# Reading the interface between a nanobody and an AraC-like protein

Target, a bacterial AraC-like DNA-binding protein (possibly a single domain of it): MQKNDKFNVNLERFAFLTGRSLSAFKRDFKKIFNETPNRWLIKRRLQEALFLIKEKKQRPTDIYIDLGFEDLSHFSFAFKKEFGISASSLS

Starting binder, a 121-residue nanobody: QVQLQESGGGLVQPGGSLRLSCAASGRISGFYPMSWFRQAPGKEREFVAVAFGSDGGAFYADSVQGRFTVSRDDAKNTVYLQMNSLKPEDTAVYYCAITRLLPEEDDFLYWGQGTQVTVSS

Predicted complex (target, then binder):
């Protein structure tokens, strides 16, 4: 099982914010967004990474932890999968 | 330090509508949800709505579901609350807030100063 504790804590905070149990939040989220909260959150984190690298000229090594990725390799793979280009090619 | 400024409150009759705005003083990453809370006199602050993105993904308290719509414009760093079919029990100070998504931080980073909504004949 590949559980990212930062991702799980974020989902618990989202559930708490909306007054739901985690399981109810995941169910309701899927109904509204037609994707899992984890997948949605990863996409949003990658969109923020794109902004930071492209507009703020920050390096992947300086940002991936703050965005909740466990290691740089996971970040780099996810980034390239989402955008079709490597994060390093933008810096 | 980001500052949040609510506006659009006022006095309205039952059944009326108001639109609240909350503008942030600086860029707020679309990564952070923007939410509305309210506090009636003598009561605890309670959740109203949260917007997860510019394209309409939101959650609502049961008491406002179907009457209130939250939205956000990330380019303007602004969240809105459209309140329709207002009832006297909606009378409260309405606060916007930004929450963190990362585990090592407090639940709510920033709170606005609030805007009064009064629903009365």
């Amino acid at each position: 099982m590949q559980k990212n504790d930062k991702f799980n804590v974020n989902l618990e905070r989202f559930a708490f914010l909306t007054g739901r149990s985690l399981s109810a939040f995941k169910r309701d989220f899927k109904k509204i967004f037609n994707e899992t909260p984890n997948r949605w959150l990863i996409k949003r984190r990658l969109q923020e990474a794109l902004f930071l690298i492209k507009e703020k000229k920050q390096r992947p090594t300086d940002i991936y932890i703050d965005l909740g990725f466990e290691d740089l390799s996971h970040f780099s793979f996810a980034f390239k999968k989402e955008f079709g280009i490597s994060a390093s090619s933008l810096s | 330090q980001v500052q949040l400024q609510e506006s659009g409150g006022g006095l309205v009759q039952p059944g009326g509508s108001l639109r609240l705005s909350c503008a942030a003083s600086g860029r707020i990453s679309g990564f952070y949800p923007m939410s509305w809370f309210r506090q009636a006199p003598g009561k605890e602050r309670e959740f109203v709505a949260v917007a997860f993105g510019s394209d309409g993904g939101a959650f609502y308290a049961d008491s406002v579901q179907g009457r209130f719509t939250v939205s956000r414009d990330d380019a303007k760093n602004t969240v809105y609350l459209q309140m329709n079919s207002l009832k006297p029990e909606d009378t409260a100070v309405y606060y916007c807030a930004i929450t963190r998504l990362l585990p090592e931080e407090d639940d709510f980073l920033y709170w606005g100063q609030g805007t009064q909504v009064t629903v009365s004949s």

The site is mostly helical. It offers a hydrophobic surface that includes the target's Phe14, Leu17, Phe25, Phe29, Phe33 and Trp40, along with charged residues such as Arg13, Arg44 and Glu48. The nanobody starts out meeting it with its three binding loops, CDR1, CDR2 and CDR3, and part of its framework.

All structures and changes in binding here come from prediction, not from measurement. Residues are numbered sequentially along each chain, not by an antibody scheme. Every swap is made in the binder and judged against the working design, the best one so far.

## Step 1

Q: What does serine in place of Leu102, in CDR3, do?

A: Predicted binding is essentially unchanged. Leucine only grazes the target's Asp66, while serine makes a backbone hydrogen bond to the target's Asn10. There seems to be little packing to lose here. The swap is not kept.

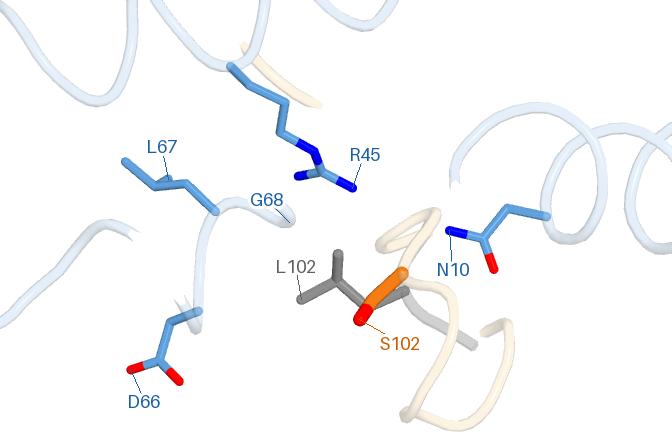
Serine in place of Leu102 near the target's Asn10 and Asp66, with the old side chain gray, the new one orange and target residues blue. Each close-up shows one of several predicted models, with close polar atoms joined by dashes; the discussion ignores those that don't recur across predictions.

## Step 2

Q: What about glycine in place of Arg27 (CDR1), arginine in place of Val50 (CDR2) and tyrosine in place of Asp106 (CDR3)?

A: The variant is predicted to bind far more weakly and is dropped. It has no reliable pose. Glycine cannot make Arg27's salt bridge to the target's Glu48, and arginine at position 50 may bring charge against a greasy surface, but neither explanation is tested alone.

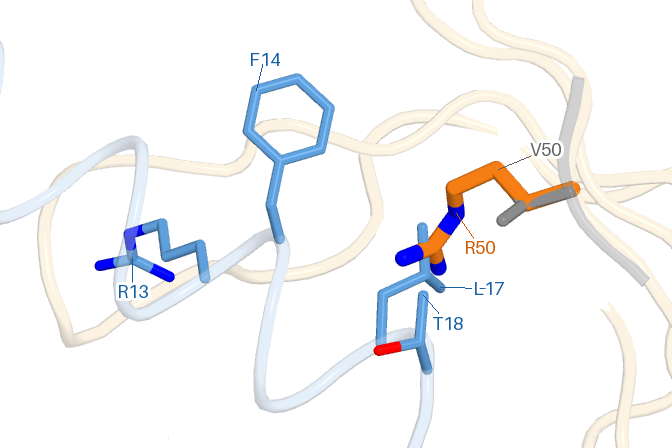
Arginine in place of Val50, laid onto the earlier pose, near the target's Phe14, Leu17 and Thr18.

## Step 3

Q: How does the binder fare with asparagine in place of Arg27, tyrosine in place of Val50 and tryptophan in place of Gly57 (CDR2)?

A: It is predicted to bind much worse, with an uncertain pose, and is set aside. Val50 lightly touches the target's Thr18, and Gly57 the target's Ile32 and Phe33. Large rings may not fit there, though losing Arg27's charge could also matter.

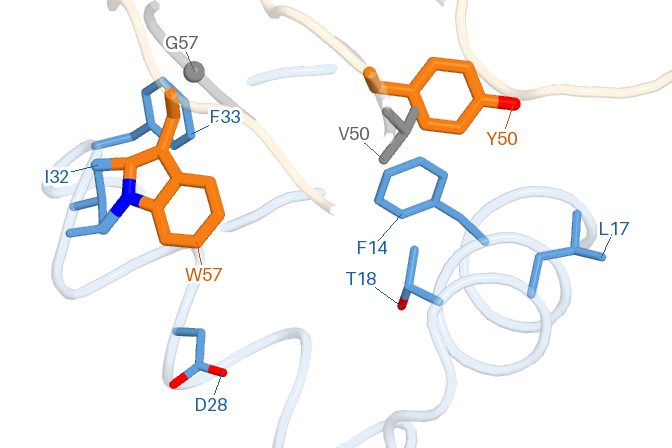
Tryptophan in place of Gly57 and tyrosine in place of Val50, with the target's Phe14, Thr18, Ile32 and Phe33.

## Step 4

Q: What follows from leucine in place of Phe52 (CDR2) and valine in place of Leu102?

A: This pair is predicted to bind more weakly and is not kept. No dependable pose emerges. Phe52 nestles among the target's Phe14, Phe25, Phe33 and Trp40, which a smaller, nonaromatic side chain may fill poorly. It is the likelier cause, since position 102 tolerates serine.

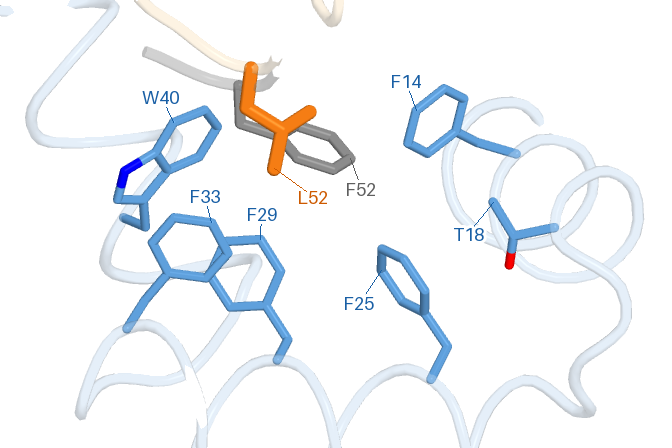
Leucine in place of Phe52 among the target's Phe14, Phe25, Phe33 and Trp40.

## Step 5

Q: What happens with valine in place of Leu101 and methionine in place of Phe108, both in CDR3?

A: The variant is predicted to bind about as well, so the working design stands. Valine keeps leucine's contact with the target's Phe14, and adds packing and a backbone hydrogen bond at the target's Asn10. Methionine loses phenylalanine's hold on the target's Leu17. Gain and loss may cancel.

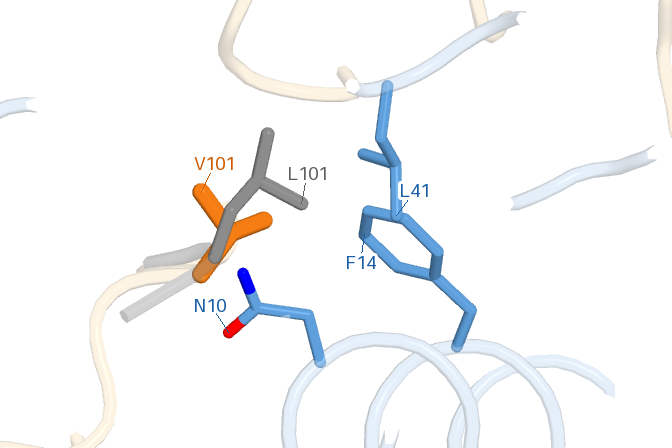
Valine in place of Leu101 beside the target's Asn10 and Phe14.

## Step 6

Q: What does proline in place of Phe59, in CDR2, do?

A: The binder is predicted to bind far worse, and the swap is rejected. The phenylalanine lies against the target's Thr18, Arg20, Phe25, Asp28, Phe29 and Ile32, whereas the proline variant cannot be placed with confidence. Proline probably both empties that patch and strains the backbone.

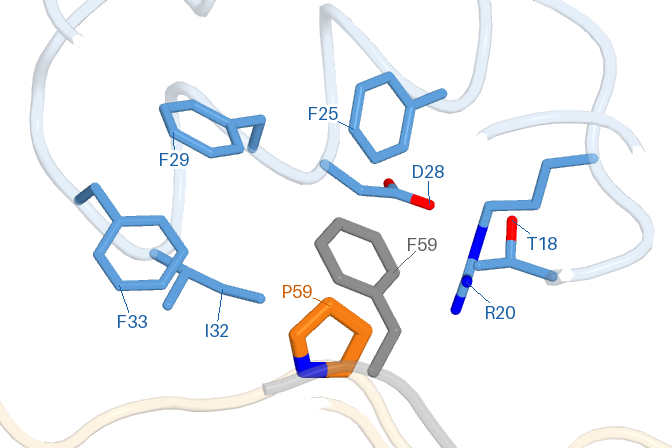
Proline in place of Phe59, with the target's Arg20, Phe25, Phe29 and Ile32.

## Step 7

Q: And serine in place of Glu105, in CDR3?

A: Predicted binding holds level, and the swap is left behind. Glutamate has no lasting target contact, while serine hydrogen-bonds to the target's Arg13. The binder's Phe31 and Leu101 also gain packing, so new contacts alone need not improve a design.

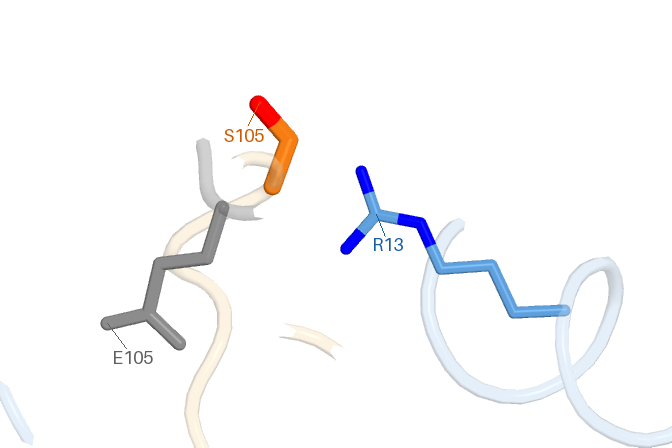
Serine in place of Glu105 beside the target's Arg13.

## Step 8

Q: What comes of arginine in place of Pro103, in CDR3?

A: The variant is predicted to bind more tightly and becomes the working design. Proline rests on the target's Lys6, but arginine finds no steady partner. The pose shifts, and the binder's Phe108 leaves the target's Leu17. These contacts do not explain the gain; removing proline may let the loop settle differently.

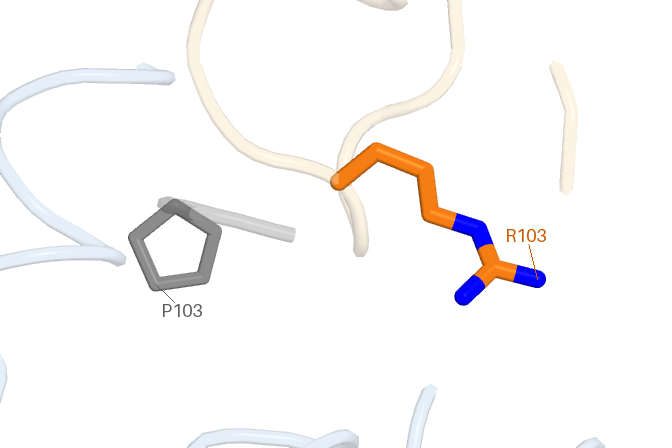
Arginine in place of Pro103, with the old binder laid onto the new pose and no target residue close enough to draw.

## Step 9

Q: What about serine in place of Gly30 (CDR1), with isoleucine in place of Thr99 and threonine in place of Glu104 (both CDR3)?

A: This design is predicted to bind far more tightly, and all three swaps are carried forward. Where glycine had no stable contact by this stage, serine hydrogen-bonds to the target's Glu48 through both backbone and side chain. Isoleucine offers the target's Phe14 a greasier partner than threonine did, and the previously unengaged position 104 now brushes the target's Lys6.

The pose shifts, bringing the binder's Leu101 onto the target's Phe7 and its Leu102 onto the target's Leu41. No single swap can take the credit.

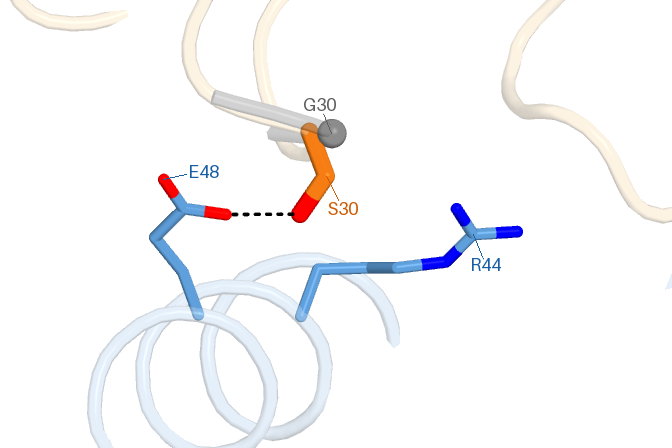
Serine in place of Gly30 near the target's Arg44 and Glu48, with the old binder laid onto the new pose.

## Step 10

Q: What does phenylalanine in place of Ser29, in CDR1, do?

A: It is predicted to bind much more weakly and is not adopted. Serine skims the target's Glu48, but the ring finds no lasting contact. The binder's Ser30 loses its side-chain bond to that glutamate, and its Phe31 leaves the target's Leu41 and Leu67. In this setting, the bulk seems to unsettle CDR1.

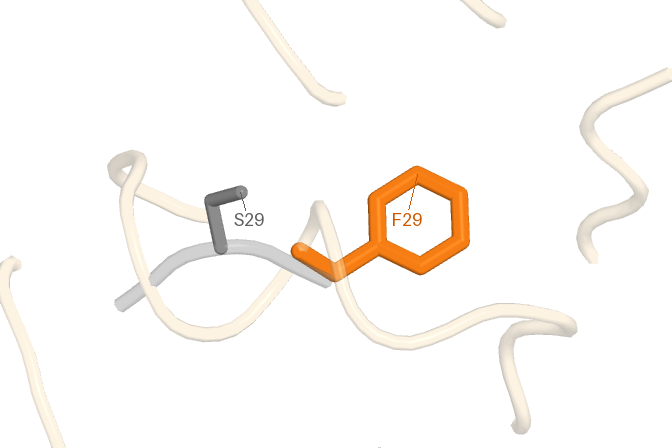
Phenylalanine in place of Ser29, with the old binder laid onto the new pose and no target residue within drawing range.

## Step 11

Q: How does threonine in place of Gly53, in CDR2, fare?

A: The variant is predicted to bind worse, so glycine stays. Glycine only grazes the target's Arg44, while threonine packs against the target's Trp40. However, the pose moves, breaking the salt bridge from the binder's Asp55 to the target's Arg44 and Ser30's side-chain bond to the target's Glu48. There may be too little room for a side chain.

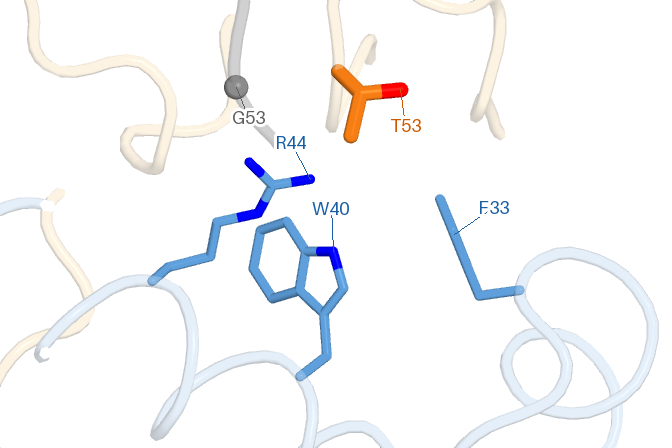
Threonine in place of Gly53 near the target's Phe33, Trp40 and Arg44.

## Step 12

Q: What happens with tyrosine in place of Asp106 on its own?

A: The binder is predicted to bind far more weakly, and aspartate stays. Neither residue holds a target contact, so the cause is not evident locally. The pose shifts and the binder's Phe52 loses the target's Phe25, which suggests an indirect effect through the shape of CDR3.

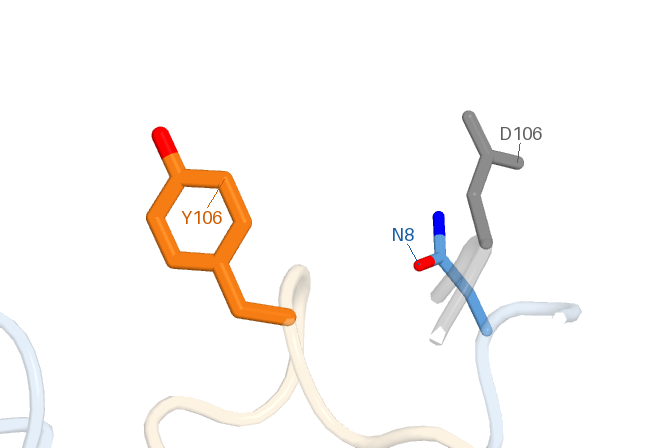
Tyrosine in place of Asp106 near the target's Asn8, with the old binder laid onto the new pose.

## Step 13

Q: What about alanine in place of each of Ser29, Phe52 and Leu101?

A: This variant is predicted to bind much worse and is discarded. In a shifted pose, position 52 keeps only the target's Phe33 from its aromatic cluster. Position 101 trades the target's Phe7, Asn10 and Phe14 for a backbone bond to Arg45, and position 29 loses its light touch on the target's Glu48. Lost hydrophobic bulk is a plausible cause, though the swaps are not separated.

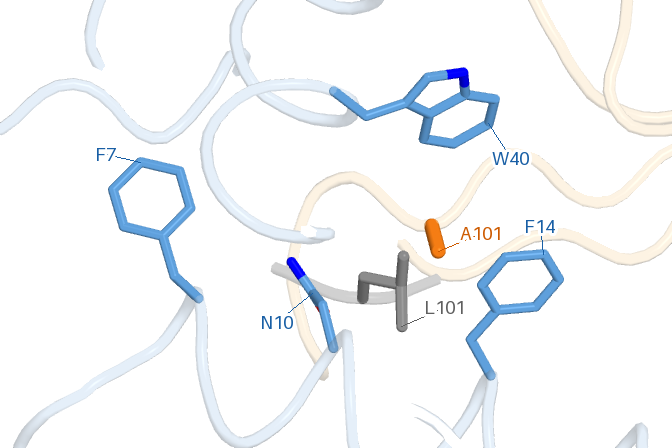
Alanine in place of Leu101, with the target's Phe7, Asn10 and Phe14.

## Step 14

Q: What does proline in place of Ser54, in CDR2, do?

A: The design is predicted to bind more weakly, so serine stays. Serine has no steady partner, and proline just reaches the target's Arg44. Meanwhile the binder's Phe31 slips off the target's Leu41 and Arg45, and Ser30 loses its side-chain bond to the target's Glu48. A stiffer CDR2 may disturb its neighboring loop.

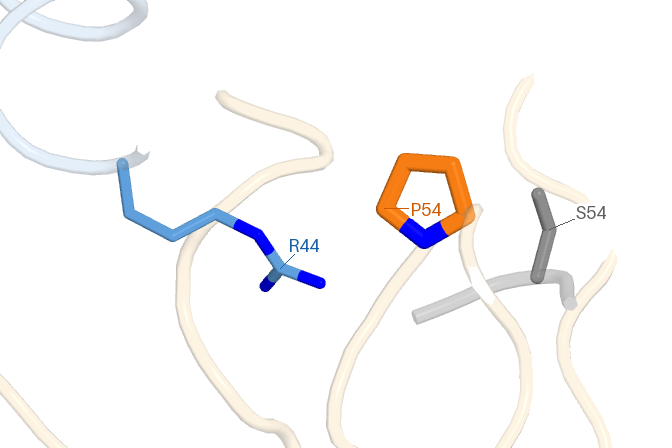
Proline in place of Ser54 near the target's Arg44, with the old binder laid onto the new pose.

## Step 15

Q: What follows from tyrosine in place of Phe31 (CDR1) and proline in place of Leu101?

A: The pair is predicted to bind far worse and is dropped. Tyrosine gains a hydrogen bond to the backbone of the target's Asp66 but gives up the target's Leu41. Proline keeps the backbone bond to the target's Asn10, yet no longer packs against that residue or the target's Phe7. Either loss of packing could be responsible.

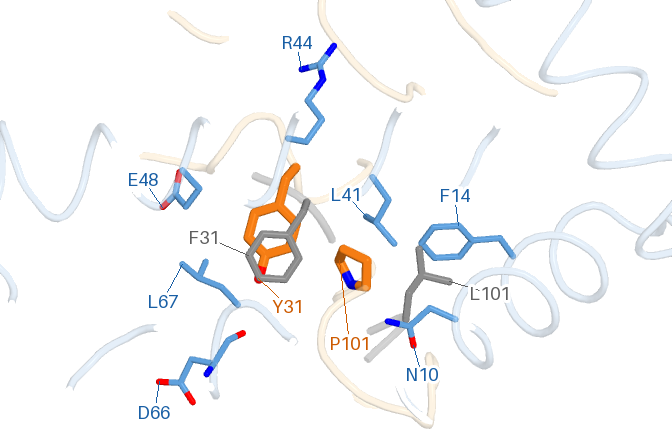
Tyrosine in place of Phe31 and proline in place of Leu101, with the target's Asn10, Phe14, Leu41 and Asp66.

## Step 16

Q: And glutamate in place of Phe108?

A: This variant is predicted to bind much more weakly and is rejected. By now the ring covers the target's Asn10, Arg13, Phe14 and Leu17. Glutamate holds none of them, even the arginine, and the binder's Leu101 loses the target's Phe7 and Asn10. Given the neutral result with methionine in step 5, this spot may mainly want a nonpolar side chain.

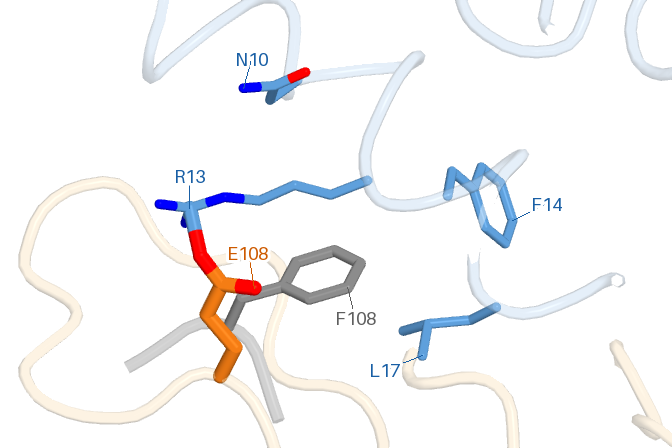
Glutamate in place of Phe108 beside the target's Asn10, Arg13, Phe14 and Leu17.

## Step 17

Q: What about phenylalanine in place of Ser29 together with leucine in place of Pro33, both in CDR1?

A: The pair is predicted to bind better, and both swaps are kept. Phe29 of the binder now packs against the target's Glu48, Asp66 and Leu67, well beyond serine's reach. Leucine keeps proline's contact with the target's Phe14 and adds Trp40, while the binder's Arg27 moves its salt bridge from the target's Glu48 to Asp66.

Leucine is the only difference from step 10, so it may let the loop seat the ring. It is never tried alone.

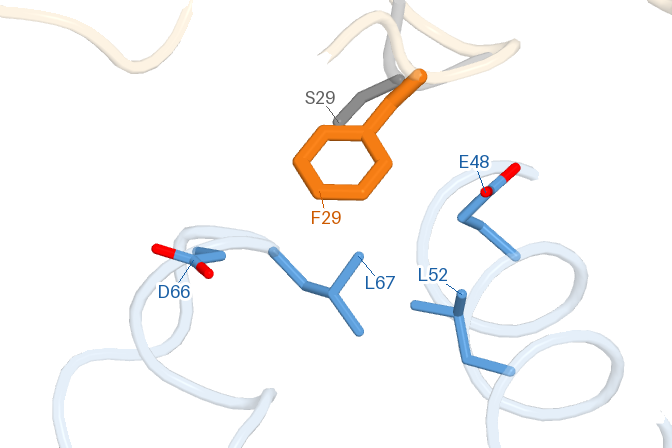
Phenylalanine in place of Ser29 near the target's Glu48, Asp66 and Leu67.

## The resulting design

The best design overall carries the swaps from steps 8, 9 and 17. It is predicted to bind far more tightly than the starting nanobody, with a confidently modelled interface.

Final sequence: QVQLQESGGGLVQPGGSLRLSCAASGRIFSFYLMSWFRQAPGKEREFVAVAFGSDGGAFYADSVQGRFTVSRDDAKNTVYLQMNSLKPEDTAVYYCAIIRLLRTEDDFLYWGQGTQVTVSS

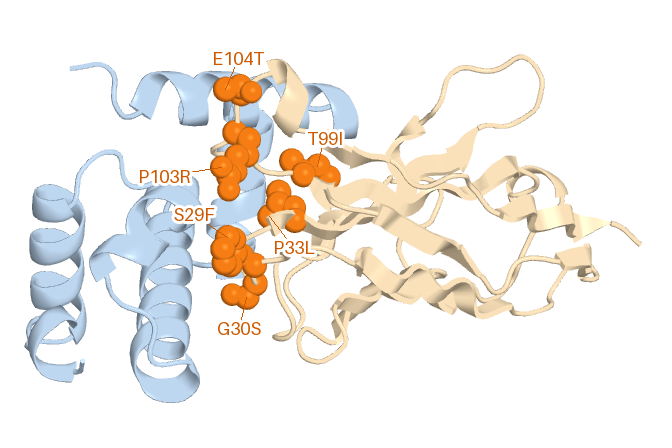
The whole final complex, with the target pale blue, the binder pale orange and side chains that differ from the start as orange spheres.

## What this target wants from a binder

The predictions favor broad hydrophobic cover. The binder's Phe52 and Phe59 sit on the patch around the target's Phe25 and Phe29, and its Phe31 lies among the target's Leu41, Arg44, Arg45 and Leu67. Nonpolar side chains at binder positions 33, 50, 99 and 108 surround the target's Phe14, while Leu101 reaches the target's Phe7 and Leu11.

Polar contacts complete the modelled interface: the binder's Ser30 pairs with the target's Glu48, Asp55 with the target's Arg44, Arg27 with the target's Asp66, and the CDR3 backbone with the target's Asn10. Arginine is favored over proline at position 103, and phenylalanine at 29 is favored only alongside leucine at 33.

The predictions argue against proline at binder positions 54 and 59, threonine at 53, tyrosine at 106 and glutamate at 108. With less certainty, since these swaps come in groups, they also discourage shrinking Phe52, enlarging Val50 or Gly57, and cutting Leu101 down to alanine or proline.